# Redesigning a minibinder against matrix metalloproteinase-19

The target is matrix metalloproteinase-19 from *Schizaphis graminum*.

Target sequence: MDYGFPHFVNKVDAVMIHGIPQITYLFSGEYFWVYDDQHKLLLQRHRSIKEHFKGVKTPIDDVLTWKSGDTYFFTGNQYWKFNHKHNTTENGYPKNAAEFLLGCNP

Starting binder: GPPPLPPPLKLTADVTSEEEFEAYVSYAFRELRAEAPEGMSDDEVREEIRRQLRQRLRILRALQ

A model of the two together, with the target as the first chain:
Amino acid sequence: MDYGFPHFVNKVDAVMIHGIPQITYLFSGEYFWVYDDQHKLLLQRHRSIKEHFKGVKTPIDDVLTWKSGDTYFFTGNQYWKFNHKHNTTENGYPKNAAEFLLGCNP
Amino acid sequence: GPPPLPPPLKLTADVTSEEEFEAYVSYAFRELRAEAPEGMSDDEVREEIRRQLRQRLRILRALQ
């Protein structure tokens, strides 16, 4: 057991912080881990994104959660709004995301 | 500019300068402004994005 440190994970693709109390979801490849940032504890090992975040495409490039709880996943040139109540993406998505060039100011 | 890089929202892993951080904020604002909760001003939306990115960076650095 590794006390919540992800060195057993080659790369963290994205981090989602959601809920009350806030829980951290670490995404890598096709899997995610559930992490308690307050206590520095890995709460759940190795869960399938496909099974628990239905409609989200992997590998995830990023995720953003508004204060309202609304969550958006980004993969490729697209993004999806995620519905936490039903654990699936919402109708009307994906939508196109503009390409960002690191080091170039659009 | 250089050829397109992998999808651009991966700034959190490599962000080391204020310029890179604010570039990500501007990108996220541009792409998600229309999805922001009702009643938020542009400045409020930008600050929410910054707050979340700072929290994310803190977590990623603690996990190394």

Every structure and binding outcome described here is computed rather than measured.

## Design 1: E35D/L63A

In the starting binder, our current lead, Glu35 hydrogen-bonds to the target's Tyr72, Tyr79 and Tyr93 and forms a salt bridge with its Lys95. Binder Leu63 rests against target Phe5, Pro6 and Leu26.

With E35D/L63A, the binder is predicted to bind far less avidly, and no reliable pose emerges. Alanine offers little surface to a nonpolar patch, which may contribute, but the two replacements cannot be judged separately.

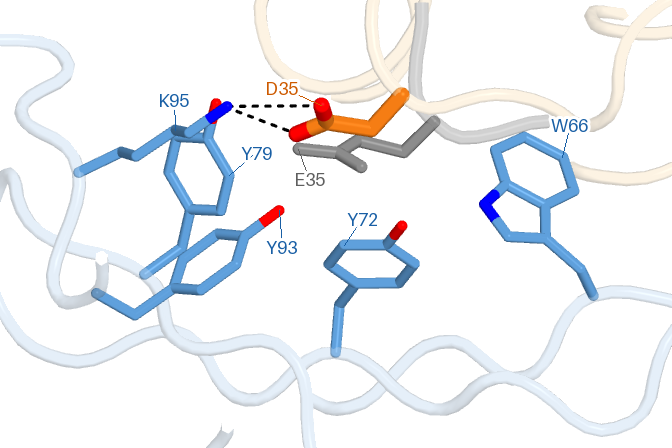
E35D near target Tyr72, Tyr79, Tyr93 and Lys95, with the old side chain gray, the new one orange and target residues blue. In every panel, a dashed line is a polar contact in that particular model; only those that persist from model to model count as bonds in the text.

## Design 2: Y24R/E35H

Binder Tyr24 hydrogen-bonds to target Asp62, while Glu35 again is the residue among the target's tyrosines.

For Y24R/E35H, predicted binding gets worse. Arg24 finds no lasting partner, and His35 keeps bonds to target Tyr72 and Tyr79 but loses Tyr93 and Lys95. The pose shifts, and binder Tyr27 and Glu31 lose their hydrogen bonds to the backbone of target Ala98, so the cost may extend beyond the replaced residues.

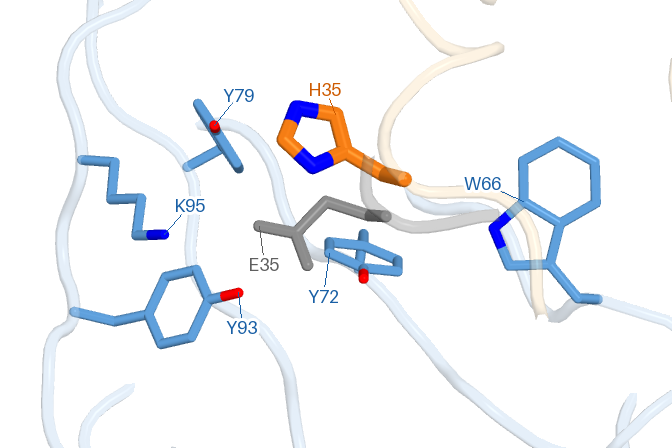
E35H beside target Tyr72, Tyr79, Tyr93 and Lys95.

## Design 3: P37L/E48R

Binder Pro37 and Glu48 both lie against target Trp66, and Glu48 also touches Lys67 and bonds to its backbone.

Next to the current lead, P37L/E48R is expected to bind far worse. Its position on the target is uncertain. Arginine would bring positive charge toward the target's lysine, and removing proline may loosen the loop beside the tryptophan.

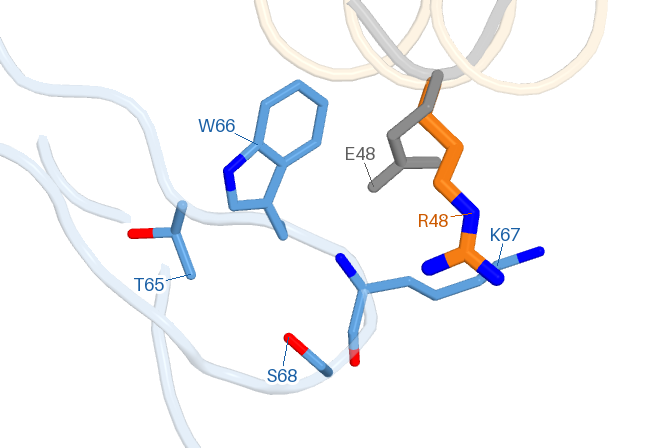
E48R, laid onto the earlier pose, near target Trp66 and Lys67.

## Design 4: E48Q/R56D

Here Glu48, the neighbor of target Trp66 and Lys67, changes together with Arg56. This binder arginine pairs with target Asp62, touches Val15 and bonds to the Val63 backbone.

Following E48Q/R56D, the modelled complex is far less stable, with no dependable arrangement. Asp56 would face another carboxylate in target Asp62, making repulsion plausible, although Gln48 may share the cost.

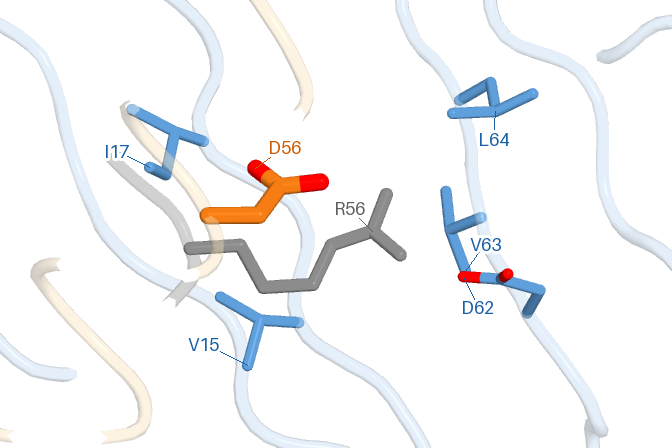
R56D near target Val15, Asp62 and Val63.

## Design 5: P7Q/K10H

In the binder's N-terminal loop, Pro7 only grazes target Gly76. Lys10 forms a salt bridge and a hydrogen bond with target Asp13 and touches Asp61.

With P7Q/K10H, the binder is predicted to bind more avidly, and this becomes the current lead. Gln7 brushes target Phe100 and Leu101, and His10 brushes Asp61. These faint contacts do not explain the gain, but the salt bridge appears dispensable.

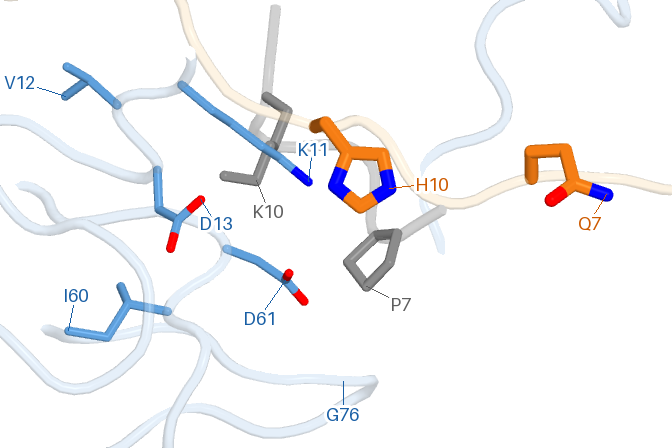
K10H and P7Q with target Asp13, Asp61 and Gly76.

## Design 6: Y24L/E35H

In the current lead, Tyr24 touches and hydrogen-bonds to target Asp62. Binder Glu35 retains its links to the target's tyrosines and Lys95.

When it comes to Y24L/E35H, computed binding gets much worse, and no pose can be trusted. As in design 2, an aromatic ring leaves position 24 while histidine enters position 35, so either change could be the liability.

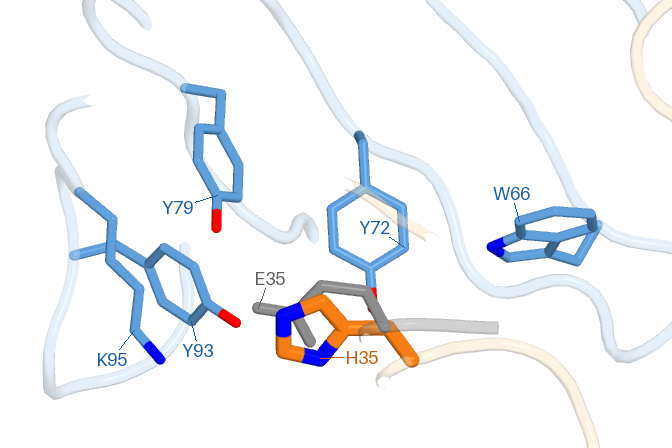
E35H among target Trp66, Tyr72, Tyr79, Tyr93 and Lys95.

## Design 7: E35D/R56Q

Both binder residues replaced here form salt bridges: Glu35 with target Lys95, and Arg56 with target Asp62. Arg56 also bonds to the backbone of target Val15 and Val63.

Compared with the current lead, E35D/R56Q is predicted to bind better and takes its place. Both salt bridges disappear, as does binder Tyr24's contact with target Asp62, and Asp35 merely leans on target Tyr72. Gln56 preserves the backbone bonds, while binder Gln7 gains a backbone hydrogen bond to target Phe100.

A neutral amide may suffice at position 56, with a better-seated loop offsetting the losses. Since Asp35 is tolerated here, suspicion in design 1 shifts toward L63A, though the background differs.

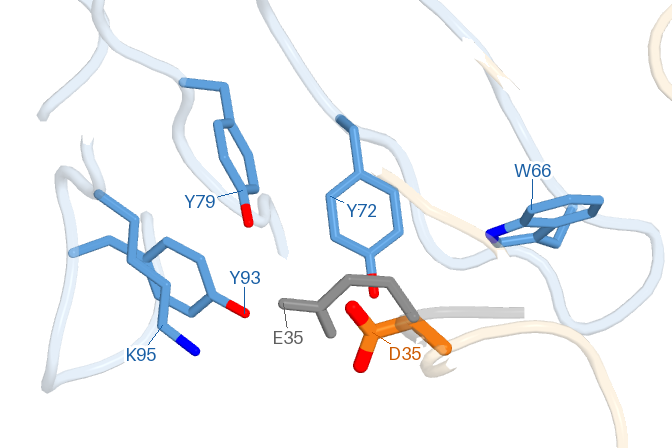
E35D alongside target Tyr72, Tyr79, Tyr93 and Lys95.

## Design 8: L9R/R30Y

Binder Leu9 sits against target Asp62 and Phe74, whereas Arg30 only skims target Ala98 and Glu99.

Following L9R/R30Y, the complex is predicted to be less stable. Tyr30 reaches target Ala98, but Arg9 gives up Phe74 and scarcely meets Asp62. Binder Gln7 also loses its backbone bond. Position 9 probably needs nonpolar surface, despite the acid nearby.

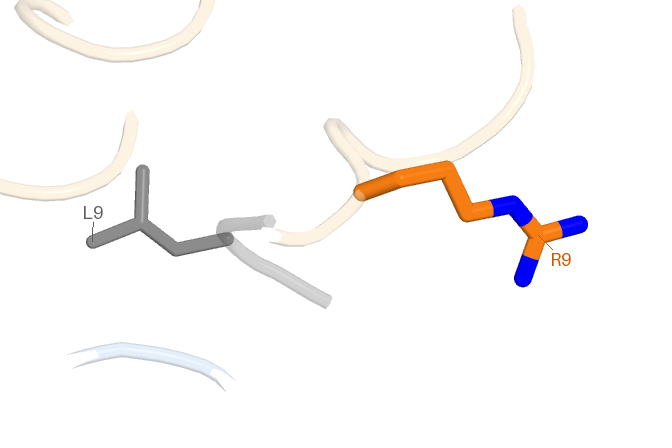
L9R, with the old binder laid onto the new pose and no target residue near enough to draw.

## Design 9: D35R/Q52R

Binder Asp35 touches target Tyr72. Binder Gln52 lies along target Leu64 and Thr65 and bonds to the latter's backbone.

With D35R/Q52R, the binder is expected to bind far less avidly, and it finds no convincing placement. Arg35 could repel target Lys95, while Arg52 may be too long to preserve the backbone bond.

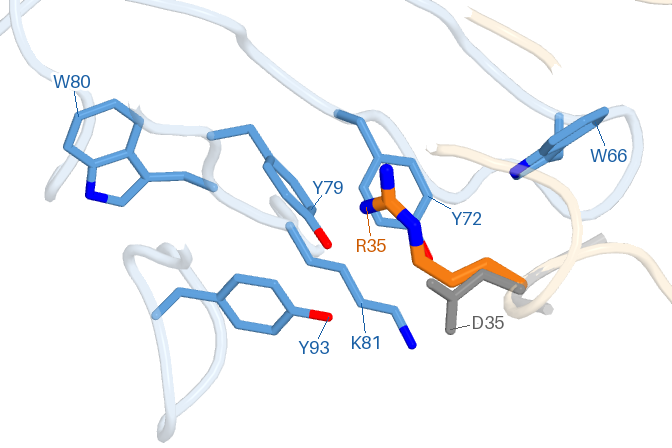
D35R, laid onto the earlier pose, near target Trp66, Tyr72, Tyr79 and Tyr93.

## Design 10: L5T/I59L

Binder Leu5 has no regular target partner. Ile59, on the second helix, touches target Val15, Ile17 and Asp37.

For L5T/I59L, predicted binding gets worse. Thr5 just reaches target Leu101. Leu59 keeps Val15 and Ile17 but loses Asp37, and binder Gln56 no longer nestles against target Val15. Leucine and isoleucine differ in branching, so shape may matter here, although a loop effect remains possible.

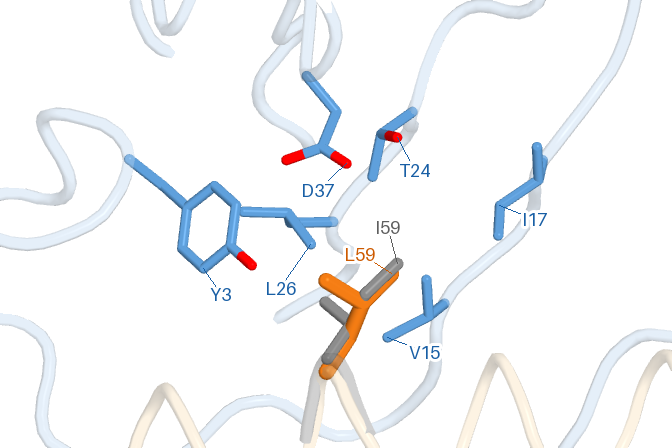
I59L near target Val15, Ile17 and Asp37.

## Design 11: A28V/Q56Y

Binder Ala28 lies at the edge of contact with target Leu64, and Gln56 bonds to the backbone of target Val15 and Val63.

Next to the current lead, A28V/Q56Y is predicted to bind far worse. No reliable complex results. Both replacements add bulk, and a rigid tyrosine probably cannot reproduce the bonds that flexible arginine and glutamine make.

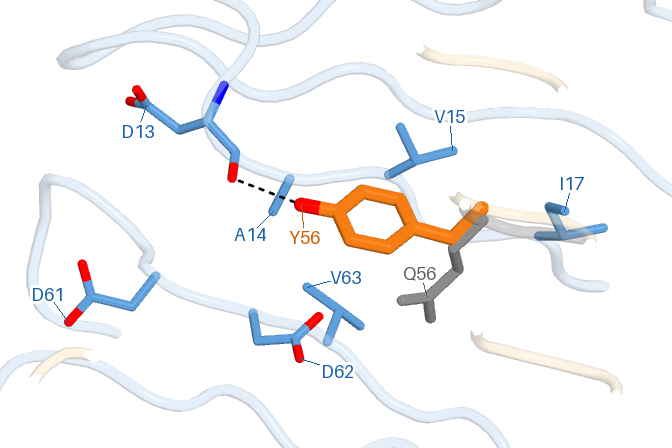
Q56Y near target Val15, Asp62 and Val63.

## Design 12: Y27E/Q56E

Binder Tyr27 covers target Ala98 and Phe100 and bonds to the Ala98 backbone. Gln56 supplies the backbone bonds to target Val15 and Val63.

Following Y27E/Q56E, the computed complex is far less stable and its geometry uncertain. Glu27 removes an aromatic surface. Glu56 has glutamine's shape but cannot donate side-chain hydrogen bonds and, like Asp56 earlier, may repel target Asp62.

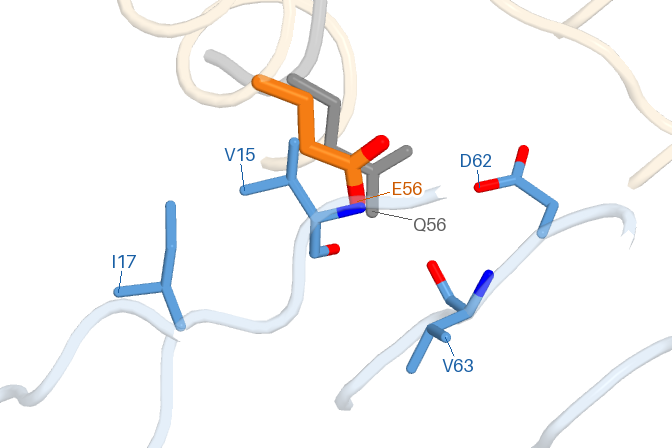
Q56E beside target Val15, Asp62 and Val63.

## Design 13: L9N/E31R

Binder Leu9 contacts target Asp62 and Phe74. Glu31, on the first helix, touches target Ala97 and Ala98 and bonds to the Ala98 backbone.

With L9N/E31R, the binder is predicted to bind less avidly. Arg31 trades Ala98 for a salt bridge with target Asp62 and contacts with Phe74 and Gly76. Asn9 loses Phe74, and binder Gln7 and Pro8 lose loop contacts. As in design 8, a polar residue at position 9 may unseat the loop.

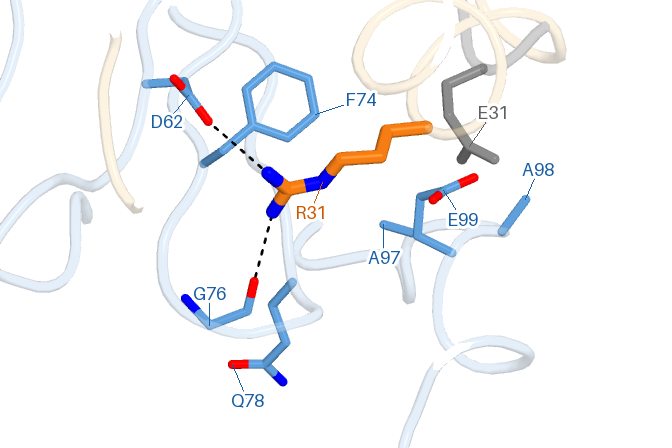
E31R among target Asp62, Phe74, Gly76, Ala97 and Ala98.

## Design 14: Y24F/L32R

Binder Tyr24 now rests on target Phe100. Binder Leu32 sits amid target Leu64, Trp66, Tyr72, Phe74 and Tyr79.

When it comes to Y24F/L32R, modelled binding gets much worse, leaving no credible pose. Phe24 keeps the ring, so the likelier cause is Arg32, which would bury a charge in a largely aromatic pocket.

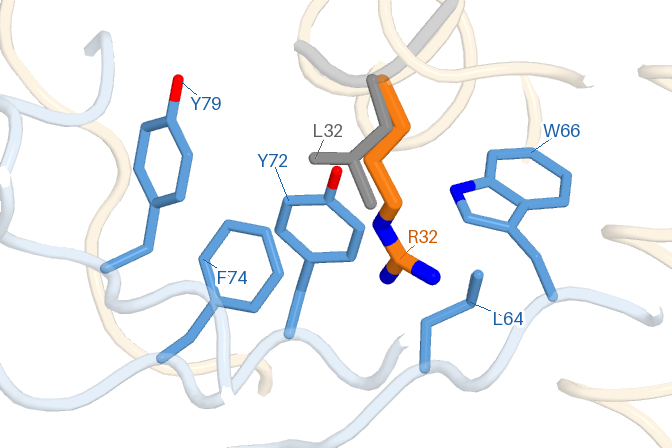
L32R, laid onto the earlier pose, among target Leu64, Trp66, Tyr72, Phe74 and Tyr79.

## Design 15: H10Y/L32F

In the current lead, His10 touches target Asp13 and Asp61 and bonds to the Asp61 backbone. Leu32 occupies the aromatic pocket.

Relative to the current lead, H10Y/L32F is expected to bind far worse, again without a dependable pose. Phenylalanine is nonpolar but may be too large for the pocket. Tyr10 could also disturb the loop.

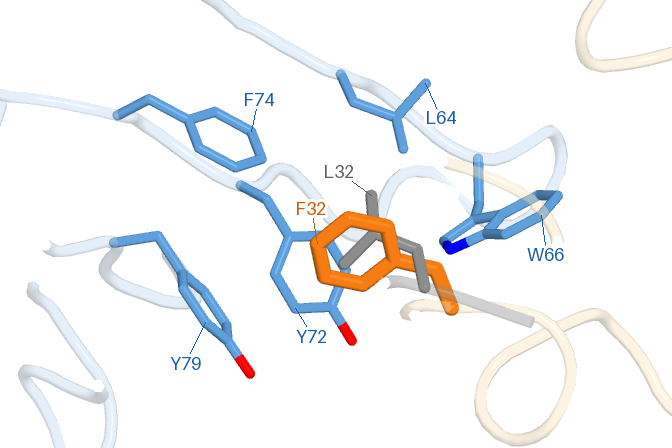
L32F with target Leu64, Trp66, Tyr72, Phe74 and Tyr79.

## Design 16: R58E/L63H

Binder Arg58 pairs with target Asp37, though it also lies near the like-charged Lys40. Binder Leu63 touches target Phe5 and Leu26.

Following R58E/L63H, the predicted complex is less stable. Glu58 makes no persistent contact, and His63 keeps target Leu26 while exchanging Phe5 for Tyr35. Binder Ile59 also loses target Asp37. The broken salt bridge and a more polar residue on a nonpolar patch may both contribute.

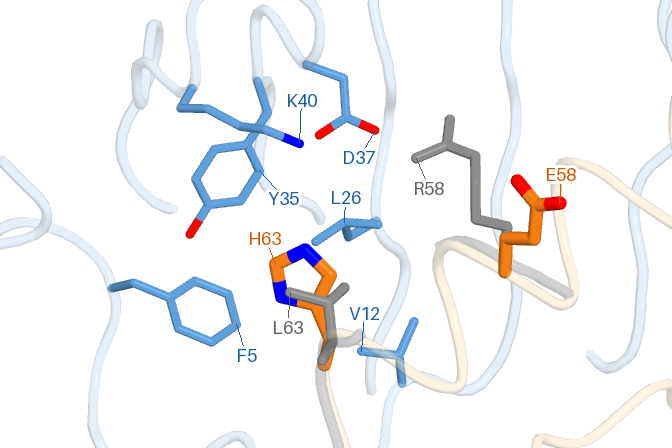
L63H and R58E near target Phe5, Leu26, Tyr35, Asp37 and Lys40.

## Design 17: Y27H/L60Q

Binder Tyr27 spans target Ala98 and Phe100, while Leu60 lies against target Val12 and Val15.

With Y27H/L60Q, the binder is predicted to bind far less avidly, and its placement is unresolved. Histidine may be too short for the Ala98 backbone bond, and glutamine is a poor chemical match for valines.

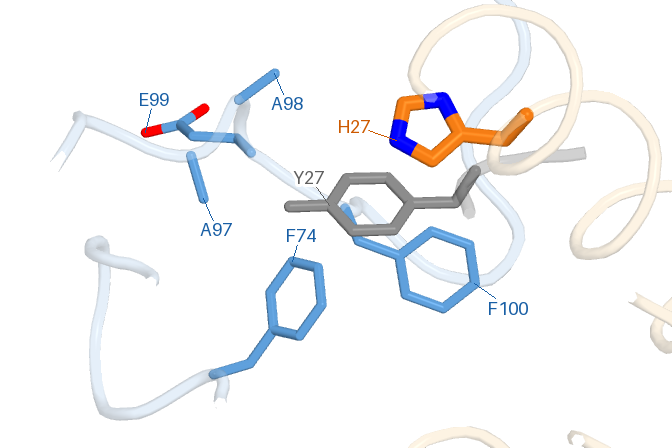
Y27H, laid onto the earlier pose, near target Ala98 and Phe100.

## Design 18: P8T/V45L

Binder Pro8 touches target Asp61 and Gly76, and Val45 touches target Trp66.

For P8T/V45L, predicted binding stays about where it was, and the current lead is kept. Leu45 maintains the tryptophan contact, while Thr8 only grazes the target. Binder Gln7 loses its backbone bond, but Asp35 gains bonds to target Tyr72 and Tyr79, so gains and losses may cancel.

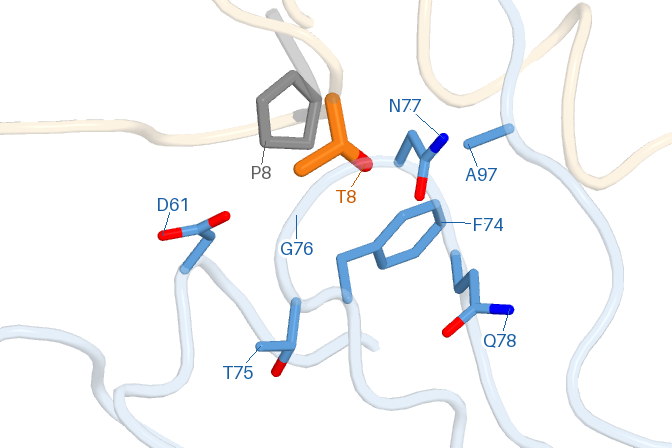
P8T near target Asp61, Gly76 and Asn77.

## Design 19: L9F/A23V

Binder Leu9 meets target Asp62 and Phe74, and Ala23 meets target Phe100.

Next to the current lead, L9F/A23V is predicted to bind better and is carried forward. Phe9 keeps leucine's partners and adds target Leu64 and Phe100, while Val23 extends to target Leu102. Both enlarge the nonpolar contact surface, a likely source of the gain, though neither is tested alone.

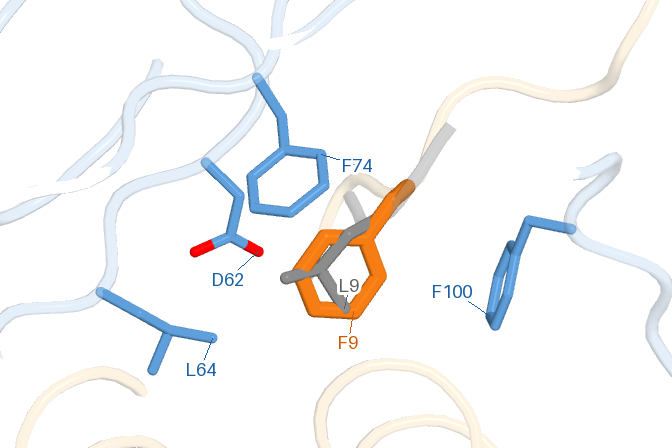
L9F among target Asp62, Leu64, Phe74 and Phe100.

## The resulting binder

Design 19 is the best overall. It carries P7Q/L9F/K10H/A23V/E35D/R56Q and is predicted to bind far better than the starting binder, with a confidently modelled interface.

Final binder: GPPPLPQPFHLTADVTSEEEFEVYVSYAFRELRADAPEGMSDDEVREEIRRQLRQQLRILRALQ

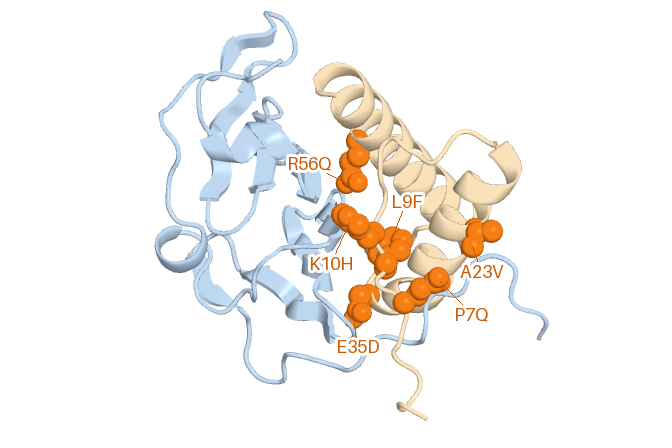
The final complex, with the target pale blue, the binder pale orange and side chains that differ from the start as orange spheres.

## What the target wants from a binder

Because replacements come in pairs, these preferences are inferences. The predictions favor well-fitted nonpolar contacts: leucine at binder position 32 in the target's aromatic pocket, with Pro37, Val45 and Ile49 around target Trp66. They also favor binder Phe9, Val23, Tyr24 and Tyr27 around target Phe100, and binder Ile59, Leu60 and Leu63 along the surface running from target Val15 to Leu26.

Among polar contacts, they favor hydrogen bonds to the target backbone from binder Tyr27, Glu31, Gln52 and Gln56. Salt bridges seem negotiable at binder positions 10, 35 and 56, although Arg58 appears worth keeping opposite target Asp37.

The predictions argue against polar residues at binder position 9, charge or extra bulk at 32, acids or a large ring at 56, and histidine or arginine at 35. They also discourage giving up the tyrosine at 27 or making positions 60 and 63 smaller or more polar.